Mutations in a minibinder against a FliN-like domain-containing protein

The starting design is a helical minibinder of 77 residues, modelled against a flagellar motor switch protein FliN-like C-terminal domain-containing protein. Nothing here was measured: the structures and all effects on binding are computed.

Target sequence: MTASTLLSPSPPSLPRLSANEARARTLIARHGADLQVTLAPLAGADAEPAQWRLGFTPGVAEALRQSATLSADLEWAGARLRLGLPASAADAWLAARLPDVDVGALPPALVSTAIETLVAEVVAGLAEVSPGGPLRVVGRDGPASALAHGWTVAARHPVNGASIYATLDTDGLGLMLLAGLVGRAAPTANEIDLDAVPVRIRACLGWTHLTAAELRGLAPRDTLFLDHCLVSPDGELWLGADGQGLRVRRQDSSYLVTQGWTSLMTETPQPPQDAEAGAQTPLDIDAIPVRLTFELGERQITLGELRKLQPGETFDLERPLADGPVLVRANGALVGSGELVEIDGRIGVTLHRLGKAGA

Starting binder sequence: MHKKEIDEELVERLVKEVKKEFPEFDDKEIRKEVKKLVRLVLNDPDFDEETPENFETLVKVLFLIFDAFTLELKQAQ

This is the structural model for those sequences.
Amino acid sequence: MTASTLLSPSPPSLPRLSANEARARTLIARHGADLQVTLAPLAGADAEPAQWRLGFTPGVAEALRQSATLSADLEWAGARLRLGLPASAADAWLAARLPDVDVGALPPALVSTAIETLVAEVVAGLAEVSPGGPLRVVGRDGPASALAHGWTVAARHPVNGASIYATLDTDGLGLMLLAGLVGRAAPTANEIDLDAVPVRIRACLGWTHLTAAELRGLAPRDTLFLDHCLVSPDGELWLGADGQGLRVRRQDSSYLVTQGWTSLMTETPQPPQDAEAGAQTPLDIDAIPVRLTFELGERQITLGELRKLQPGETFDLERPLADGPVLVRANGALVGSGELVEIDGRIGVTLHRLGKAGA
Amino acid sequence: MHKKEIDEELVERLVKEVKKEFPEFDDKEIRKEVKKLVRLVLNDPDFDEETPENFETLVKVLFLIFDAFTLELKQAQ
């Protein structure tokens, strides 16, 4: 708890974005973090085109905003933008583009003209996909505008790797144009190793629903019918999580994928907890619906492993699913075990053990 | 500080240099931009456009300007 938090009522006001603004900011953050901009060498120079790297990061540090004493007001297809540069950043940018020129000795008006030109080059170097035509400078050091979307722009020098930082503020239209401009670049890879993310899958036989009161009344040797049975007529099993899964057939100690990852089809749509309880919403805990699932086992795999499980692939489990009892879970918590039975054409589970010790 | 007159000899020297590298632009267009740039530095007491170094600086800034105009033409097509 900070002192600022103590002075602000909870909940704090939140920044407001439309859905389109949020999508645009996401596109810029993902596609605009490391853009390559090709700049031709200065005319008359015998050099290869330069491959500058631009990055857009949301938000602007207060120190950068305070040091950005040079500004340019820009217009882009009716949008308003404002570029801010520290004097040192402007000098570094000019020195990189005008070698052998003493940039510190240039008249200020000449510096301003050169900066306007460099901005135009960068926009043009982002190339053929620039929506709405050229970016134009329409003023310098003008009055502040109501530009809601601030960005830190980093430009990396192609030879020495030094970074030049600037501010870019846009209105809502400018945000959309920037998103359109950068959105054609490849997205920056994130650092999360998605292939290592764990997923728990279960060999689910089916499920039924009980109230909490009905669950409390269960005893060993009770038989429960499965409202939904997931074992195919051929004995194939469903390995799944959260309404999705794949089908497998046992082959000795391994399992053959017979149907790849897909959504579990049910005959009734399931925003079902509200629908089943919708006749009344009492505070009676005993009426809370509980989903009992019946399964042969579970295993954690990774998203990388799951991606490889296509029809025809095989994989192993630590424990053969067919050798153990049916496990009974109440809303995911193991509460017992039993065995499958068939009664008058219906599949059920006869309970053998209940409680944590009987799991 | 008195407003100085534009040195037309300097303008023509700069136009010649720009025309060598950007022959696709006519002399009227080049001269217009050269005069605009010369006016920006005309009254700066610390910038002596007669030195070879500062002349080359003006040429390089003009090259930067006309490189940008070339890019604008490509994007308009």

Binder helix 2 and the following loop rest against target P107, A109, L110 and T113. Helix 3 runs along target T117, L118, E121 and A124 and reaches the loops bearing L42 and P99, while binder E21 and F22 meet target A43. Each round mutates the parent, the best design up to that point.

1. K60→I replaces a helix 3 lysine that touches target L42 and hydrogen-bonds to the backbone of P99. The binder is predicted to perform like the parent, which is retained. I60 meets target V101 instead, and binder V61 loses target L110. The new nonpolar contact may roughly offset the losses.

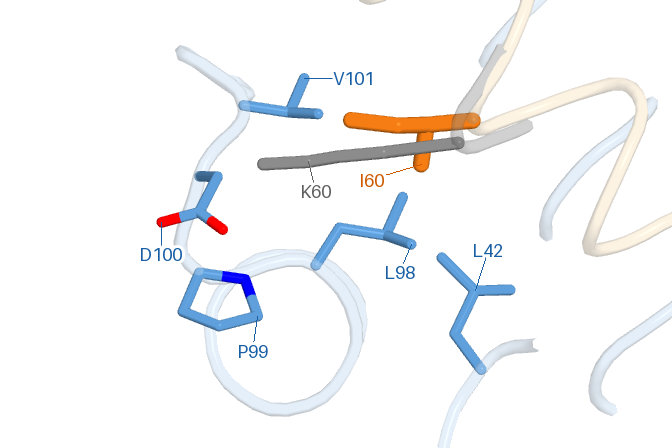
K60→I near target L42, P99 and V101, with the old side chain gray, the new one orange and target residues blue. These views use one predicted model apiece and draw its polar contacts as dashes; only those that persist from model to model count as bonds in the text.

2. I65→V and D67→H both lie in helix 3, where I65 grazes target T113 and T117 and D67 hydrogen-bonds to the backbone of target A43. Predicted binding rises sharply, and this variant becomes the parent. V65 remains marginal, but H67 touches and hydrogen-bonds to target E121. Binder F47 and L58 gain target L110 and binder A68 gains T117, while some contacts with target L42 and L118 disappear. Replacing an acid near a glutamate with a hydrogen-bond donor plausibly helps, though neither mutation is tested alone.

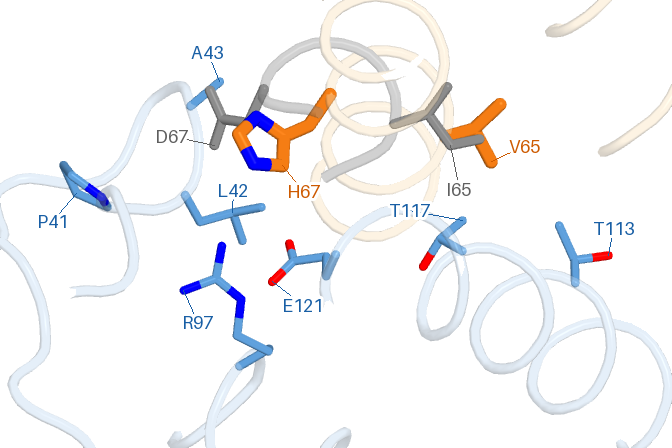
D67→H and I65→V with target A43, T113, T117 and E121.

3. F47→L alters the loop between helices 2 and 3, where F47 lies against target P107 and L110. With this mutation, affinity is expected to fall steeply. The variant has no reliable modelled placement, so its contacts cannot be read. Leucine may lack the broad, flat face that lets a ring cover both proline and leucine.

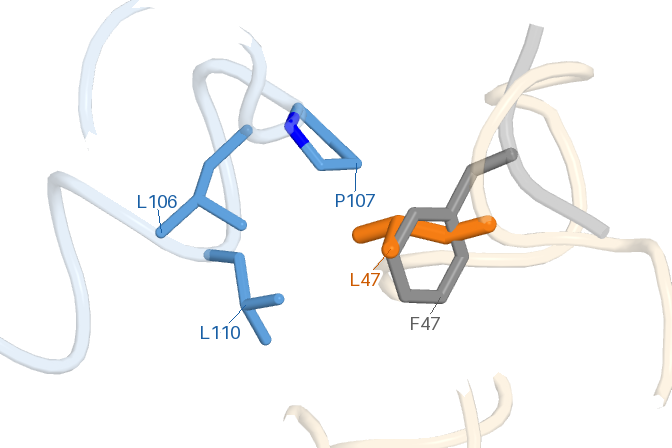
F47→L laid onto the parent's pose, beside target L106, P107 and L110.

4. L37→F enlarges a helix 2 residue that contacts target L110 and T113. In terms of predicted binding, it is a large step backward from the parent. The complex cannot be modelled with confidence. A rigid ring may be too bulky for the space between the helices.

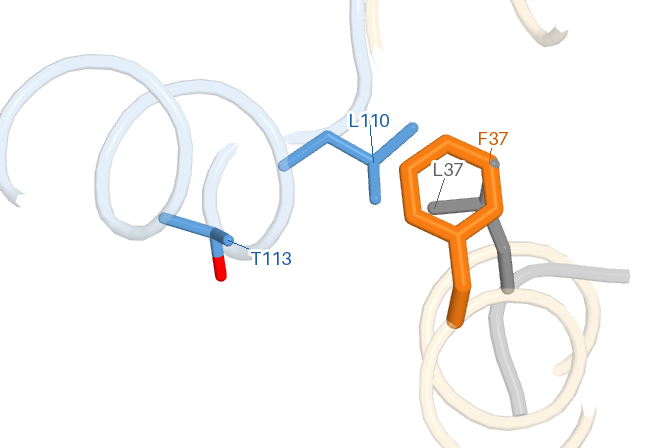
L37→F beside target L110 and T113.

5. F47→D and L71→F change the loop residue on target P107 and L110 and a helix 3 residue on target E121 and A124. The variant performs far worse than the parent in the prediction, and its position on the target is uncertain. A charge facing nonpolar residues is probably costly, but this round cannot separate the two mutations.

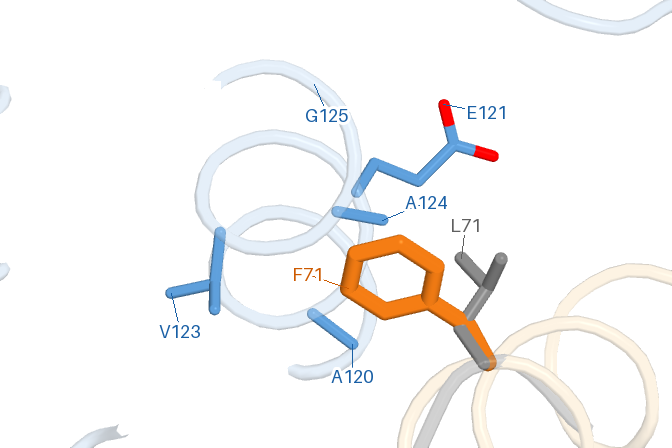
L71→F laid onto the parent's pose, near target A120, E121 and A124.

6. D44→V removes a loop aspartate that touches target P107. As modelled, the binder underperforms the parent. V44 still touches P107, but binder H67 loses its hydrogen bond to target E121, well away from the mutation. Aspartate often stabilizes turns, so its value may lie in shaping the loop.

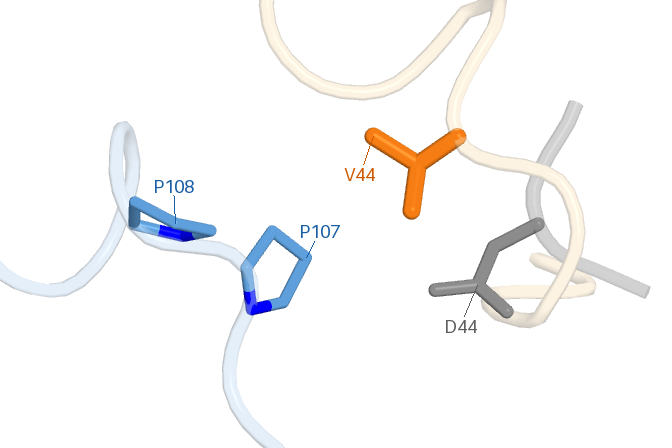
D44→V beside target P107 and P108.

7. K28→E changes a helix 2 residue without lasting target contact, and H67→N replaces the histidine bonded to target E121. Computed binding drops. E28 also stays clear of the target, while N67 only brushes target P41, L42, A43 and R97. Binder F63 regains target L42, and binder A68 loses T117. Losing the E121 bond is the likelier cause, though the charge reversal may contribute.

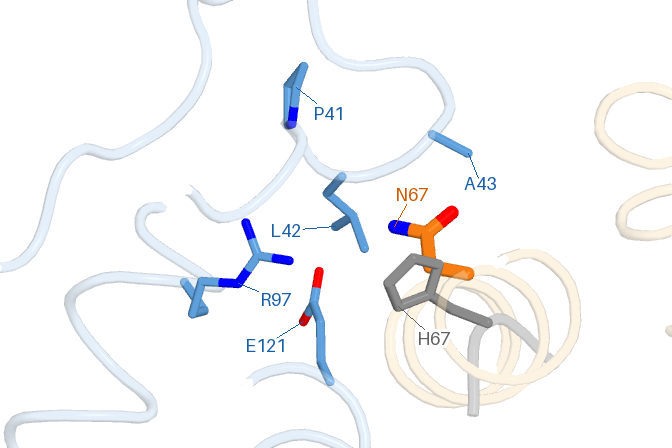
H67→N among target P41, L42, A43, R97 and E121.

8. D44→H and F47→Q replace two loop residues that touch target P107, with F47 also reaching L110. Should the binder carry both, its predicted affinity will fall sharply. No dependable pose emerges. Glutamine seems poorly suited to this nonpolar patch and histidine may disturb the loop, but their effects are not separated.

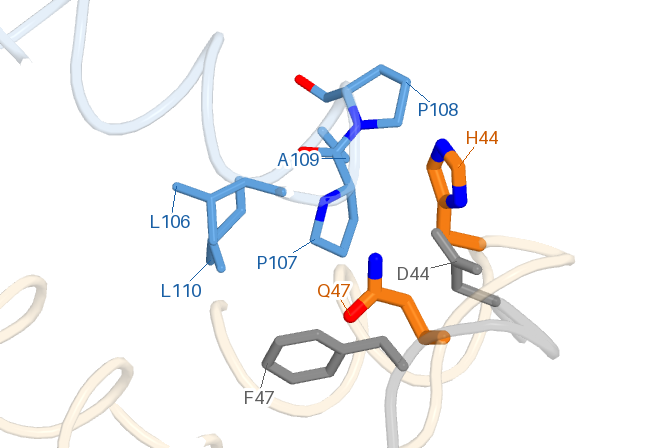
D44→H and F47→Q laid onto the parent's pose, near target P107, A109 and L110.

9. V65→L lengthens a helix 3 residue in light contact with target T113 and T117. For modelled binding, this is a step backward. L65 grazes only T117, and so small a change in contacts does not explain the decline.

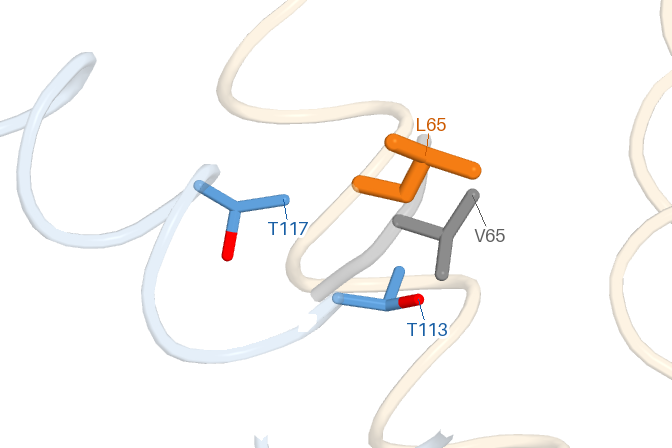
V65→L near target T113 and T117.

10. F47→L is paired with E72→D; F47 covers target P107 and L110, while E72 in helix 3 just reaches target A120. Against the target, the variant is predicted to perform far worse than the parent. Its placement is again unreliable. F47→L alone did the same in round 3, so little can be concluded about D72.

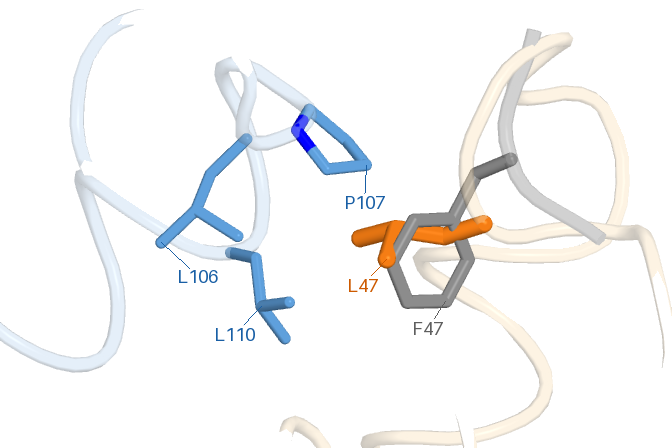
F47→L laid onto the parent's pose, with target L106, P107 and L110.

11. A68→V enlarges a helix 3 alanine that rests on target T117. The binder is predicted to outperform the parent and takes its place. V68 spans target T117, A120 and E121. Binder K60 gains target V101, binder L64 trades target L98 for L118, and binder L71 loses target E121. Two added methyl groups probably fill a shallow gap against the target helix.

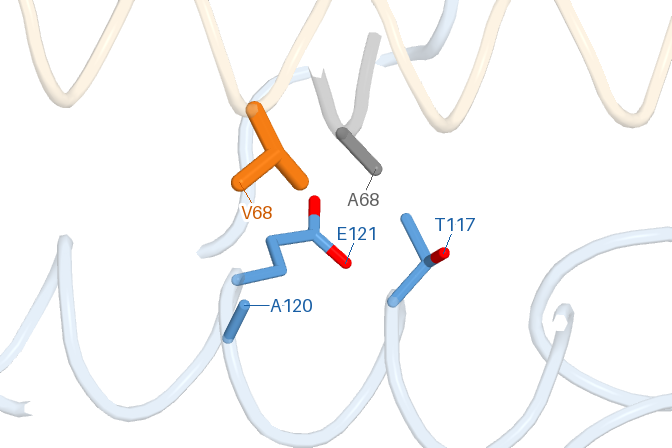
A68→V against target T117, A120 and E121.

12. D44→H, now alone, replaces the loop aspartate beside target P107. Binding drops steeply in the model. The binder shifts its pose, H44 makes no persistent target contact, and binder K60 loses target V101. As with valine, the result suggests that aspartate helps hold the loop in a useful shape.

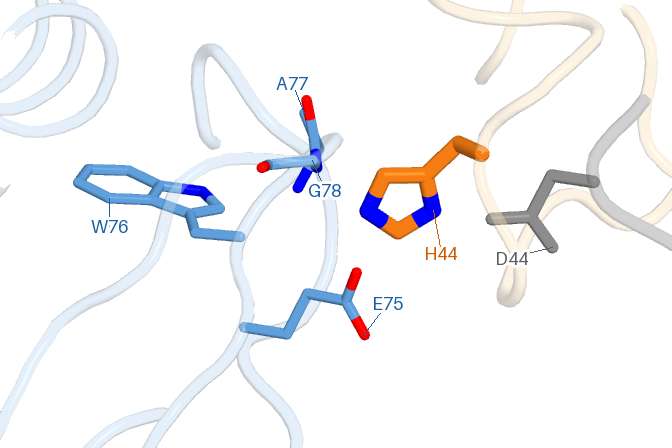
D44→H with the parent laid onto the variant's pose, near target E75, W76, A77 and G78.

13. F47→L returns in the parent carrying V68, where F47 touches target P107. Affinity is expected to fall markedly. This time a pose is obtained: L47 keeps P107, but binder V41 loses target L110. The ring may therefore also support the packing of its neighbors.

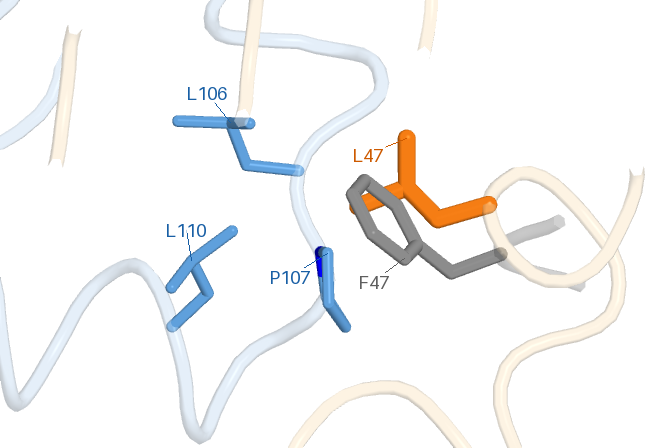
F47→L next to target L106, P107 and L110.

14. L64→F changes a helix 3 leucine that contacts target L42, T117 and L118. In predicted binding it is neither a gain nor a loss, and the parent stands. F64 keeps those partners and adds target R97 and L98, while binder K60 gains target D100. The site apparently has room for a ring, but extra contact alone brings no clear benefit.

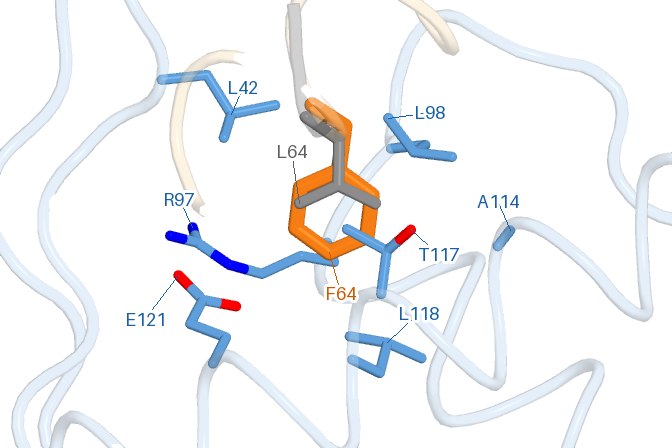
L64→F among target L42, R97, L98, T117 and L118.

15. V68→Q replaces the valine lying across target T117, A120 and E121. The modelled variant performs worse than the parent. Q68 keeps T117 and A120 but not E121; binder H67 loses its bond to target E121, and binder L64 trades target L118 for A114. A long, polar side chain probably fits this shallow site less snugly.

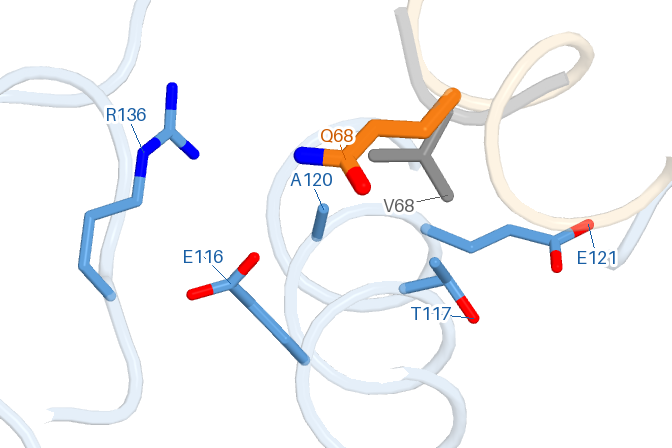
Q68 from the V68→Q mutation, near target T117, A120 and E121.

16. L71→F, now alone, enlarges the helix 3 leucine on target A124. The binder is predicted to underperform the parent by a wide margin. F71 still touches A124, so the contacts offer no explanation, though the ring may be too bulky here.

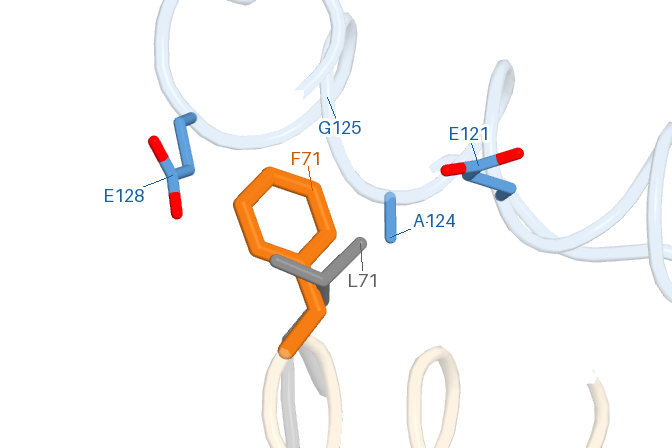
L71→F near target E121, A124 and E128.

17. L64→Y replaces the leucine on target L42, T117 and L118. Predicted binding rises, and the mutation is kept. Y64 contacts target L94, R97, T117, L118 and E121, and hydrogen-bonds to E121. Binder H67 moves its hydrogen bond from target E121 to the backbone of A40, while binder K60 and L71 lose target V101 and A124, respectively. Since phenylalanine gave no gain, the hydroxyl probably makes the difference.

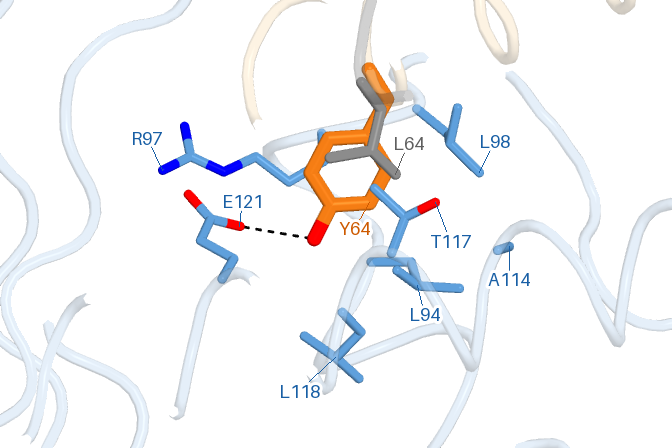
L64→Y among target L94, R97, T117, L118 and E121.

The best design overall is the round 17 variant, carrying L64→Y, I65→V, D67→H and A68→V. Its interface is modelled confidently, and it is predicted to bind far better than the starting design.

Final binder sequence: MHKKEIDEELVERLVKEVKKEFPEFDDKEIRKEVKKLVRLVLNDPDFDEETPENFETLVKVLFYVFHVFTLELKQAQ

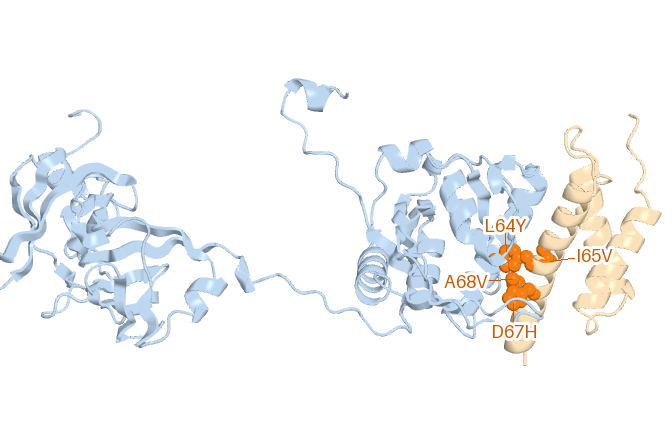
The final complex, with the target pale blue, the binder pale orange and the side chains that differ from the start as orange spheres.

The predictions favor a binder that covers two areas of this target. Around target P107 and L110, they favor nonpolar side chains: phenylalanine at binder position 47 and leucine at 37, accompanied by V41 and L58. Aspartate is preferred at binder position 44, perhaps for loop shape, since it makes no clear target contact in the final model.

Along target T117 to E121, they favor a ring bearing a hydrogen-bond donor at binder position 64 and a compact nonpolar valine at 68. Histidine at 67 and valine at 65 also belong to the favored combination, although they were introduced together. The untested binder residues E21, F22 and Q75 hold the edges at target A43, A124 and A127, and position 60 tolerates lysine or isoleucine.

The predictions argue against removing the ring at binder position 47, placing phenylalanine at 37 or 71, substituting valine or histidine at 44, and using leucine at 65 or glutamine at 68.